The target is eL30, a protein of the large ribosomal subunit of Pyrobaculum calidifontis. The site addressed here brings together its two chain ends, a short strand with the loop that follows it, and neighbouring helices. The binder is a nanobody of 123 residues.

Target sequence: MIDIGRELQVAINTGKVIIGLRETKKSLLTGAPKLVIIAANAPRWAREDIEYYAKLAGVPIFTFPGSSIELGAAAKRPHKIMALAVVDPGQSEILKLVEHA

Starting nanobody: DVQLVESGGGLVQPGGSLRLSCAASGRTSSLKAMGWFRQAPGKEREFIGAIILKIDAIYYALSEKGRFTISRDNSKNTLYLQMNSLRPEDTAVYYCAATTNEMTSKAEDYDYWGQGTLVTVSS

Backbone model:
Amino acid sequence: MIDIGRELQVAINTGKVIIGLRETKKSLLTGAPKLVIIAANAPRWAREDIEYYAKLAGVPIFTFPGSSIELGAAAKRPHKIMALAVVDPGQSEILKLVEHA
Amino acid sequence: DVQLVESGGGLVQPGGSLRLSCAASGRTSSLKAMGWFRQAPGKEREFIGAIILKIDAIYYALSEKGRFTISRDNSKNTLYLQMNSLRPEDTAVYYCAATTNEMTSKAEDYDYWGQGTLVTVSS
């Protein structure tokens, strides 16, 4: 059983997480991310944009069940976060959020 | 035609603990998430937390301070809310909710609701 907020904190503290919509898209072009997390209230244009780059990179997407305000707070940042990329999960189990093969 | 039935509410002293149960029945295989909300007198319904059933991933409300824990019994389609260190401000009707759509923190996104169970915290 996974506490989403806690695992995000562990990934940020012990791994490598790229924060922000623009920075997430740029990171997808390098192939570094293993997971993208996008806020539930992301506008259609932003979600479609992220989906396009993530599909090209073969990177799964998880929709965070809260708004960009809530995602920012979960990441302990003073600003909204529309999207972030997990490059290195560190000691977290954050990658379990994506069911896959 | 999913039915949700909460139980476990009652009167408890401040600092006490209580475990709420929510039994789900009917066409539960289509459910993607279940969660807990509460509504204090004169207030809007407040999100407490929810679980994505397929992967057992839990999200708690930002206002939650670690006093409440969500869990479930896989064999019984039962969701639990463990409430510790209860305070008078926790007095509310507690609702179980479920959805066939993506898990969110918004009540309007939940398709099914229980009748609620009253929790009263007073000395």

All structures and changes in binding are predicted computationally, and none is confirmed by measurement. Numbering is sequential along each chain rather than by an antibody scheme.

Initially, binder residues 56 and 58 in CDR2 pair their backbones with target Ile2 and Ile4, while binder Tyr59 rests against target Phe64 and Pro65. CDR3 meets the same proline, and framework residues Tyr60 and Leu62 extend the interface.

## Variant 1

If Asp56Leu + Ala57Phe + Tyr59Thr is engineered into the nanobody, the target is predicted to find it a far looser partner. No reliable complex emerges. Phenylalanine may be too large where alanine meets target Ile4, and threonine lacks the ring that covers target Phe64 and Pro65.

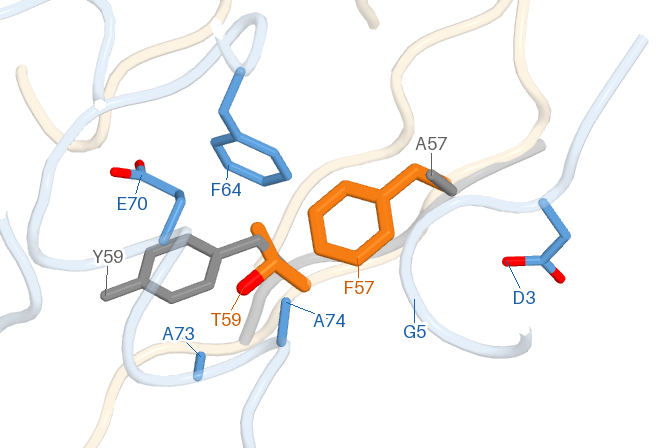
Ala57Phe + Tyr59Thr with target Asp3, Phe64 and Glu70, the earlier binder superposed on the new pose (old side chains gray, new ones orange, target residues blue). In every panel, a dashed line is a polar contact in that particular model; a bond that most other predictions lack is treated as absent in the text.

## Variant 2

Binding is evaluated for Ile58Val + Met103Ile, which is predicted neither to help nor to hurt. Binder Val58 keeps the backbone pairing and adds contact with target Asp3, while binder Ile103 still meets target Pro65. Binder Asp56 loses its packing against target Met1, possibly offsetting any gain. The starting design is retained.

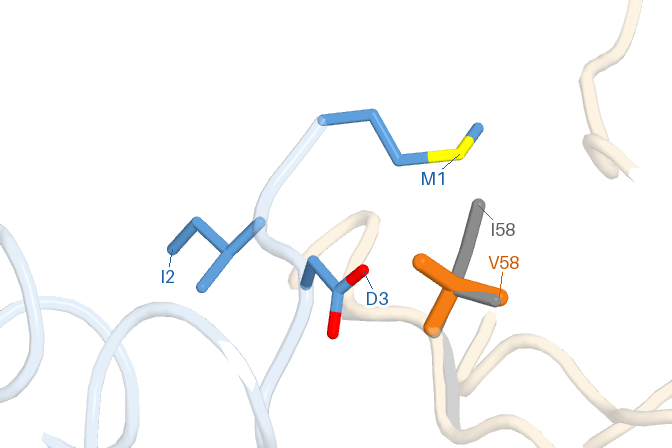
Ile58Val with target Met1, Ile2 and Asp3.

## Variant 3

Given Ile58Ala + Glu102Pro + Ser105Asn, predicted binding drops steeply. The binder's placement becomes uncertain. Alanine offers target Met1 less nonpolar surface, and proline might distort the CDR3 backbone that bonds to target Pro65.

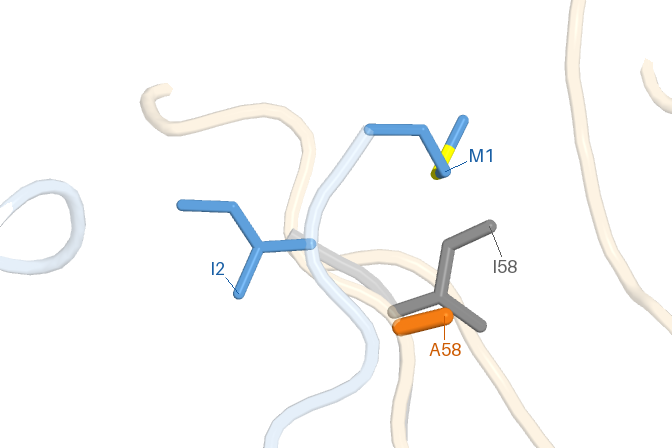
Ile58Ala with target Met1 and Ile2.

## Variant 4

The change is Ile52Met + Ile58Tyr + Tyr59Val, and the modelled hold on the target is far looser. The original side chains lie against target Phe62, Met1, Phe64 and Pro65. Reshaping them together may spoil that fit, although no dependable structure shows how.

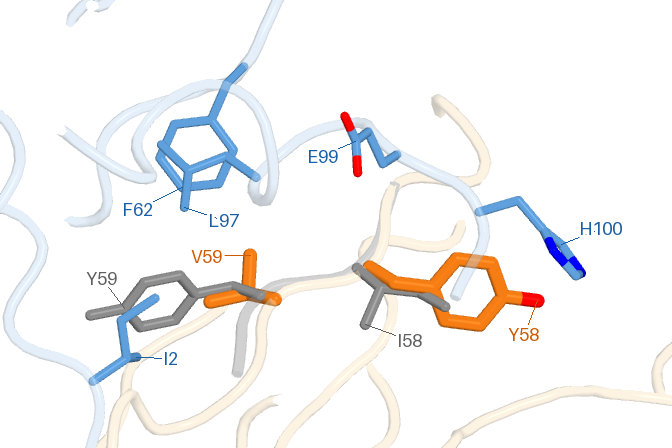
Ile58Tyr + Tyr59Val with target Ile2, Phe62 and Leu97, the earlier binder superposed.

## Variant 5

If Ile55Glu + Asp56Met + Met103Ile goes ahead, the best design so far is expected to remain much the better binder. The variant finds no settled position. One plausible cost is placing a charge where isoleucine touches nonpolar target Leu97.

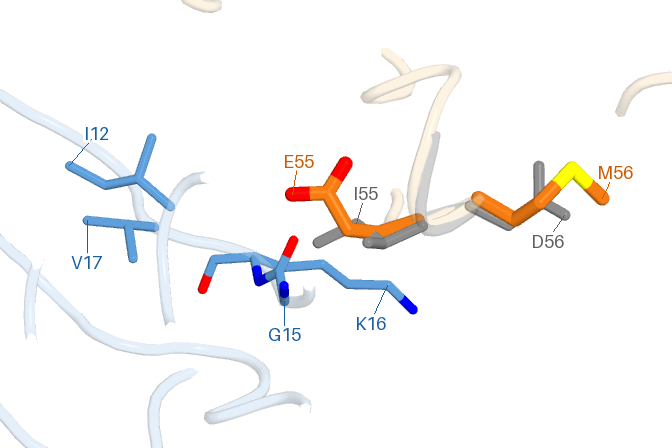
Ile55Glu + Asp56Met with target Ile12, Lys16 and Val17, the earlier binder superposed.

## Variant 6

With Ile52Thr + Lys54Asn + Ala57Trp built in, the nanobody is predicted to be a far looser partner. Its new contacts are unreliable, but tryptophan probably crowds target Ile4, and threonine would give target Phe62 a smaller, more polar neighbour.

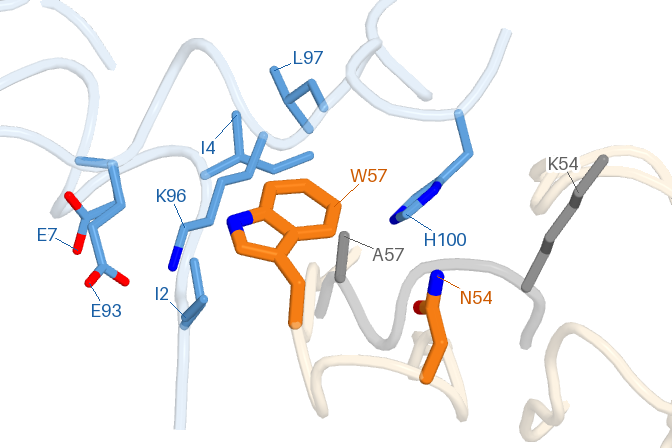
Ala57Trp + Lys54Asn with target Ile2, Ile4, Leu97 and His100.

## Variant 7

Evaluation of Ile55Val + Ile58Val + Ser105Thr predicts that it helps binding. Binder Val58 again adds contact with target Asp3. However, binder Val55 only grazes target Leu97, and binder Thr105 only brushes target Pro65, to which the serine backbone was bonded. These contacts do not readily explain the gain. All three substitutions are carried forward.

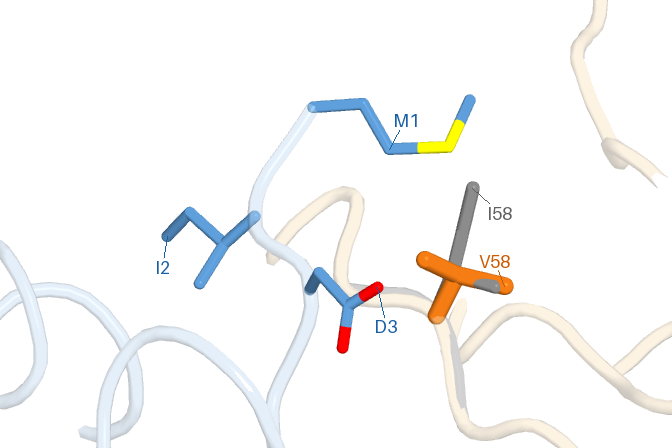
Ile58Val beside target Met1, Ile2 and Asp3.

## Variant 8

Computed binding, given Val58Tyr + Tyr59Glu, falls sharply. No convincing arrangement is found. Tyrosine may fit poorly beside target Met1 and Asp3, while glutamate replaces a ring with a charge against nonpolar target Ile4, Phe64 and Pro65.

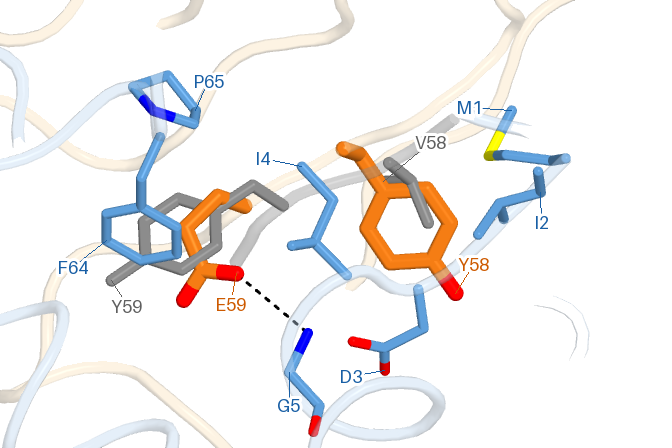
Val58Tyr + Tyr59Glu with target Met1, Asp3, Phe64 and Pro65.

## Variant 9

For Val55Arg + Thr104Trp, the predicted effect is a much looser hold. Both original residues merely skim the target, yet their replacement leaves the complex poorly defined. Light contact may not imply room for a large side chain.

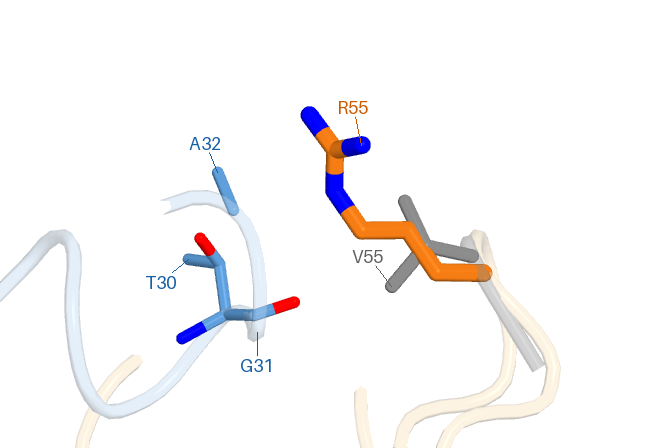
Val55Arg with target Thr30, Gly31 and Ala32, the earlier binder superposed.

## Variant 10

If Lys54Arg + Lys106Val is introduced, the best design so far is predicted to be slightly outperformed. Whereas binder Lys54 scarcely reaches target His100, arginine donates hydrogen bonds to the backbone of target Leu97 and Glu99, a task suited to its forked guanidinium group. Binder position 106 has no lasting contact either way, and binder Asp56 stops packing against target Met1. Arginine is the likelier contributor, though not isolated, and both substitutions are kept.

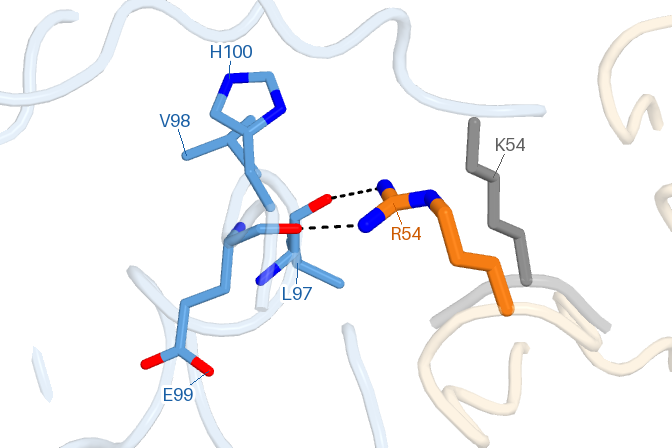
Lys54Arg with target Leu97, Glu99 and His100.

## Variant 11

If Val55Ile + Val58Ile + Thr104Ser is engineered in, the target is expected to find the nanobody a looser partner. The restored isoleucines regain packing against target Leu97 but give up target Asp3, and binder Arg54 loses its bond to target Leu97. Added contacts with target Met1 and Pro65 apparently fail to compensate.

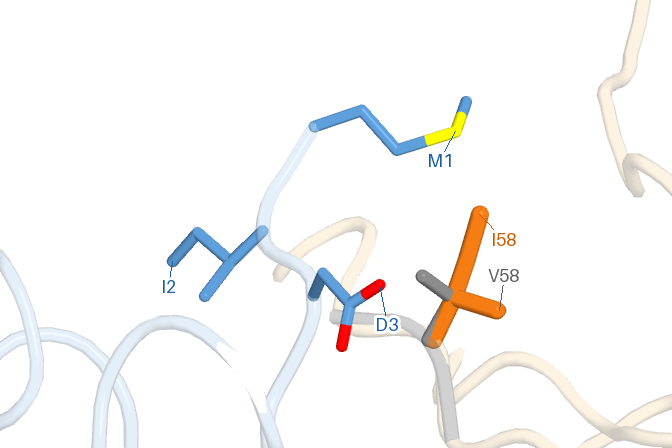
Val58Ile with target Met1, Ile2 and Asp3.

## Variant 12

Binding is computed for Asp56Leu + Ala57Ile + Thr105His, which hurts it severely. The binder cannot be placed with confidence. Added bulk could disturb both backbone anchors, at target Ile2 and at target Pro65, to which binder Thr105 is bonded in the best design so far.

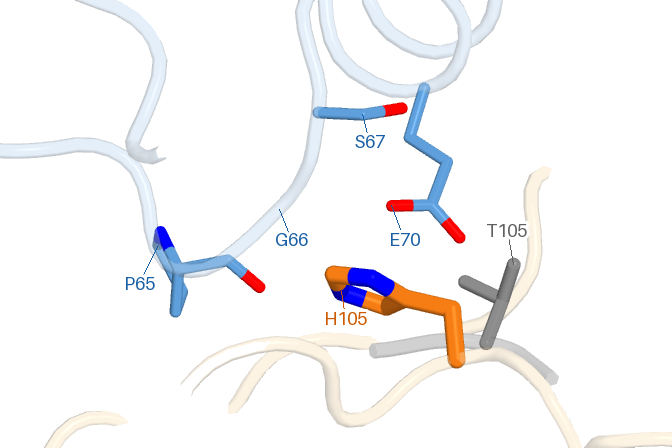
Thr105His with target Pro65, Gly66 and Glu70, the earlier binder superposed.

## Variant 13

With Arg54Ala + Met103Tyr + Thr105Trp, predicted binding drops. Alanine forfeits the arginine's hydrogen bonds. Binder Tyr103 leaves target Pro65 to bond with target Ala40, and binder Trp105 lies against target Gly66 without the former backbone bond. Binder Tyr59 and Tyr60 also lose target Phe64 and Asp3, respectively, so the new contacts seem a poor exchange.

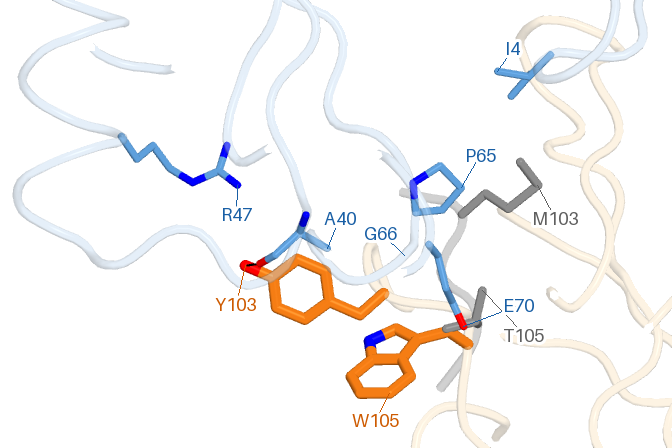
Thr105Trp + Met103Tyr with target Ala40, Pro65 and Gly66.

## Variant 14

The change is Asp56Gly + Ala57Val + Thr105Ile, and the computed hold is far weaker. No trustworthy complex results. Glycine may make the segment paired with target Ile2 too flexible, and even valine may be oversized beside target Ile4.

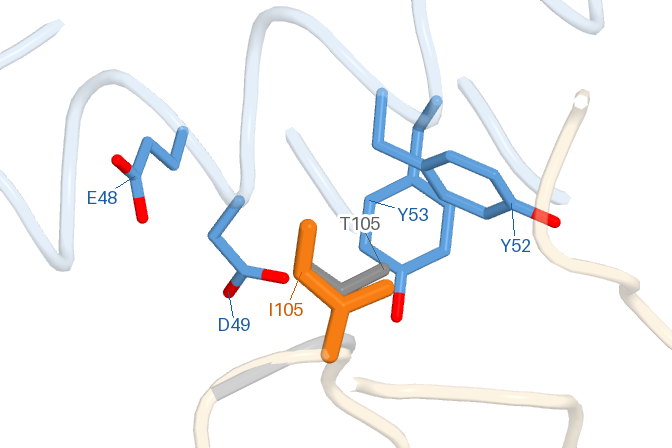
Thr105Ile with target Glu48, Asp49, Tyr52 and Tyr53, the earlier binder superposed.

## Variant 15

If Arg54Lys + Thr104Ser + Thr105Ser goes ahead, the best design so far is predicted to remain the better binder by far. Lysine bonds to the backbone of target His100 instead of target Leu97 and Glu99, and binder Tyr60 loses target Asp3. Both serines still meet target Pro65, which points toward the lost arginine, although the slight gain in variant 10 suggests this is only part of the explanation.

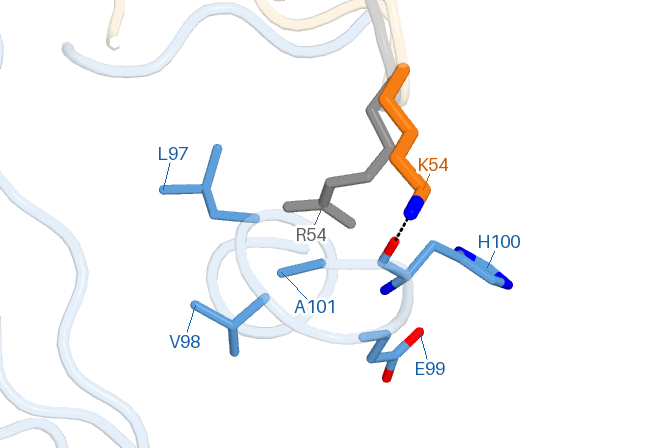
Arg54Lys with target Leu97, Glu99 and His100.

## Variant 16

Carrying Ala57Val + Val58Ala + Val106Lys, the nanobody is modelled as a far looser partner. Its orientation is unresolved. Exchanging the neighbouring alanine and valine may crowd target Ile4 while leaving target Met1 and Asp3 poorly covered.

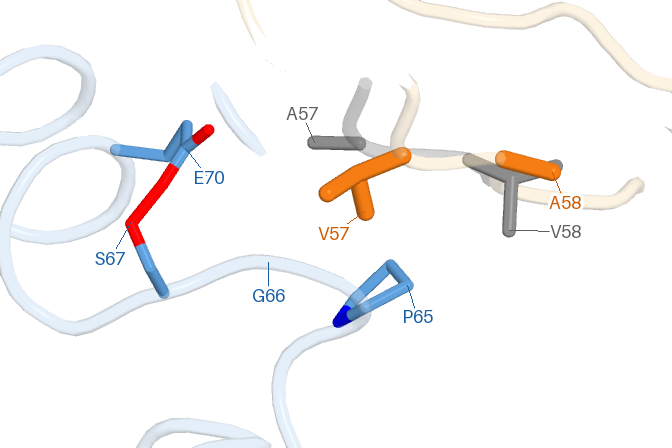
Ala57Val + Val58Ala with target Pro65, Gly66 and Glu70, the earlier binder superposed.

## Variant 17

Binding is evaluated for Arg54Lys + Val58Ala + Thr105Asn, which is predicted to hurt it greatly. The original residues hold both target chain ends and target Pro65. Weakening these together could explain why no clear binding mode appears.

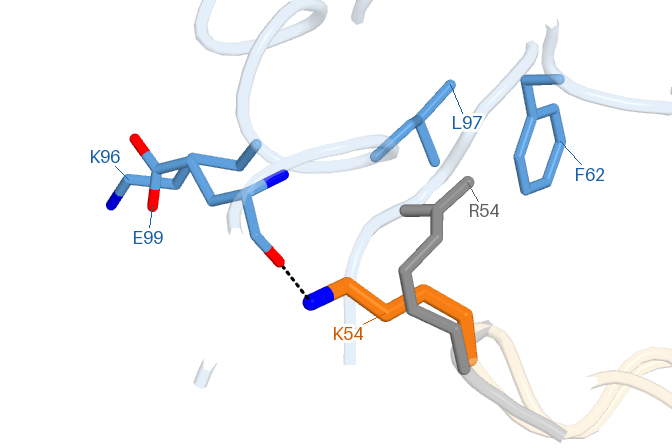
Arg54Lys with target Phe62, Leu97 and Glu99, the earlier binder superposed.

## Variant 18

Modelled binding, given Asp56Gln + Val58Arg + Tyr59Phe, drops steeply. The backbone pairing survives, and phenylalanine still covers target Phe64 and Pro65. However, binder Arg58 lies near target Arg6, where repulsion is likely. Binder Arg54 also loses its hydrogen bonds, and binder Tyr60 its contact with target Asp3.

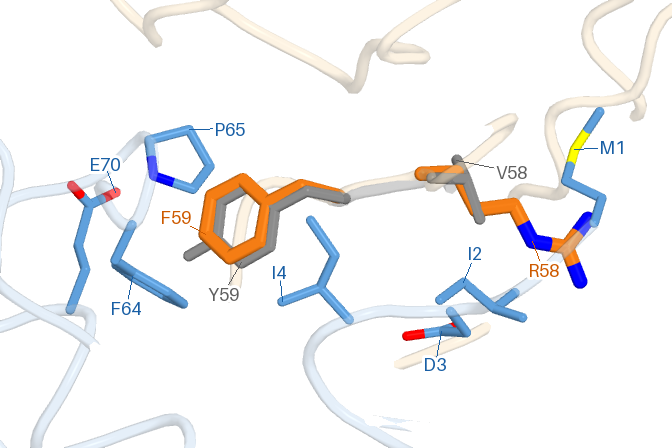
Val58Arg + Tyr59Phe with target Met1, Asp3, Phe64 and Pro65.

## Variant 19

For Met103Ile + Thr104Ser + Asp109Asn, the predicted effect is a tighter hold. Like their predecessors, binder Ile103 rests on target Pro65, binder Ser104 grazes it, and binder Asn109 makes no persistent contact. The contacts at these positions leave the gain unexplained, and all three substitutions are kept.

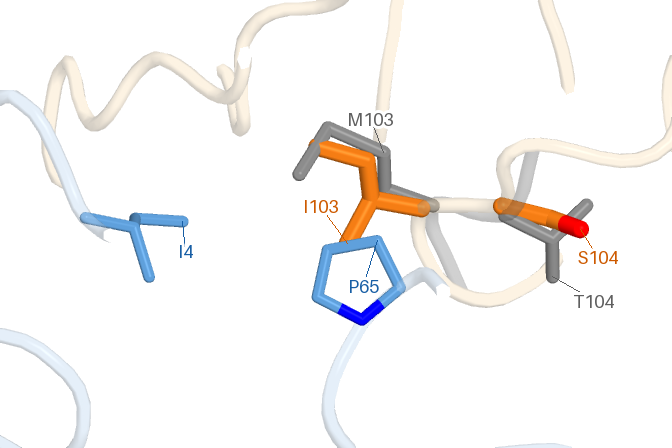
Met103Ile + Thr104Ser with target Ile4 and Pro65.

## What the predictions favor

The best design overall is variant 19, which is predicted to bind far better than the starting nanobody. It carries Lys54Arg + Ile55Val + Ile58Val + Met103Ile + Thr104Ser + Ser105Thr + Lys106Val + Asp109Asn.

Final nanobody: DVQLVESGGGLVQPGGSLRLSCAASGRTSSLKAMGWFRQAPGKEREFIGAIILRVDAVYYALSEKGRFTISRDNSKNTLYLQMNSLRPEDTAVYYCAATTNEISTVAENYDYWGQGTLVTVSS

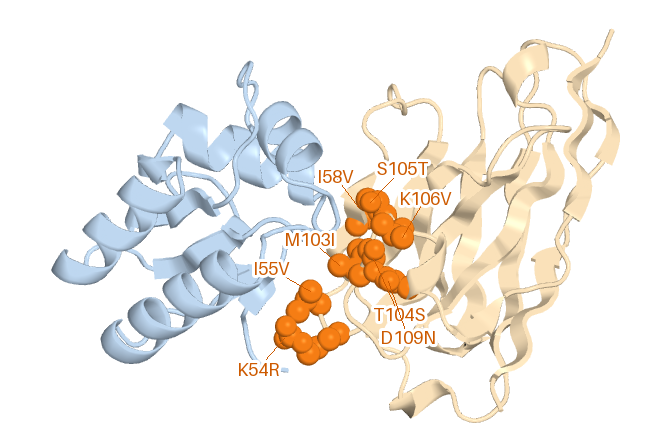
The final complex, with the target pale blue, the binder pale orange and side chains that differ from the start as orange spheres.

The predictions favor a compact CDR2 segment, Val55, Asp56, Ala57 and Val58, with backbone pairing to target Ile2 and Ile4. Around it, they favor nonpolar binder Ile51 and Ile52 against target Met1 and Phe62, an aromatic ring at binder position 59 over target Ile4, Phe64 and Pro65, and binder Arg54 bonded to the target's C-terminal backbone. Framework Tyr60 and Leu62, never varied, cover target Asp3, Glu70 and Ala73.

In CDR3, the favored design sets a medium-sized nonpolar side chain, Ile103, against target Pro65. Small, polar binder Thr105 bonds to target Pro65 and Glu70, and binder Glu102 to target Thr63.

The predictions disfavor variants that replace binder Asp56, enlarge Ala57, or introduce charge at 55, alanine, tyrosine or arginine at 58, a nonaromatic residue at 59, or bulk at 105. Because every variant combines substitutions, these preferences remain inferences about individual positions.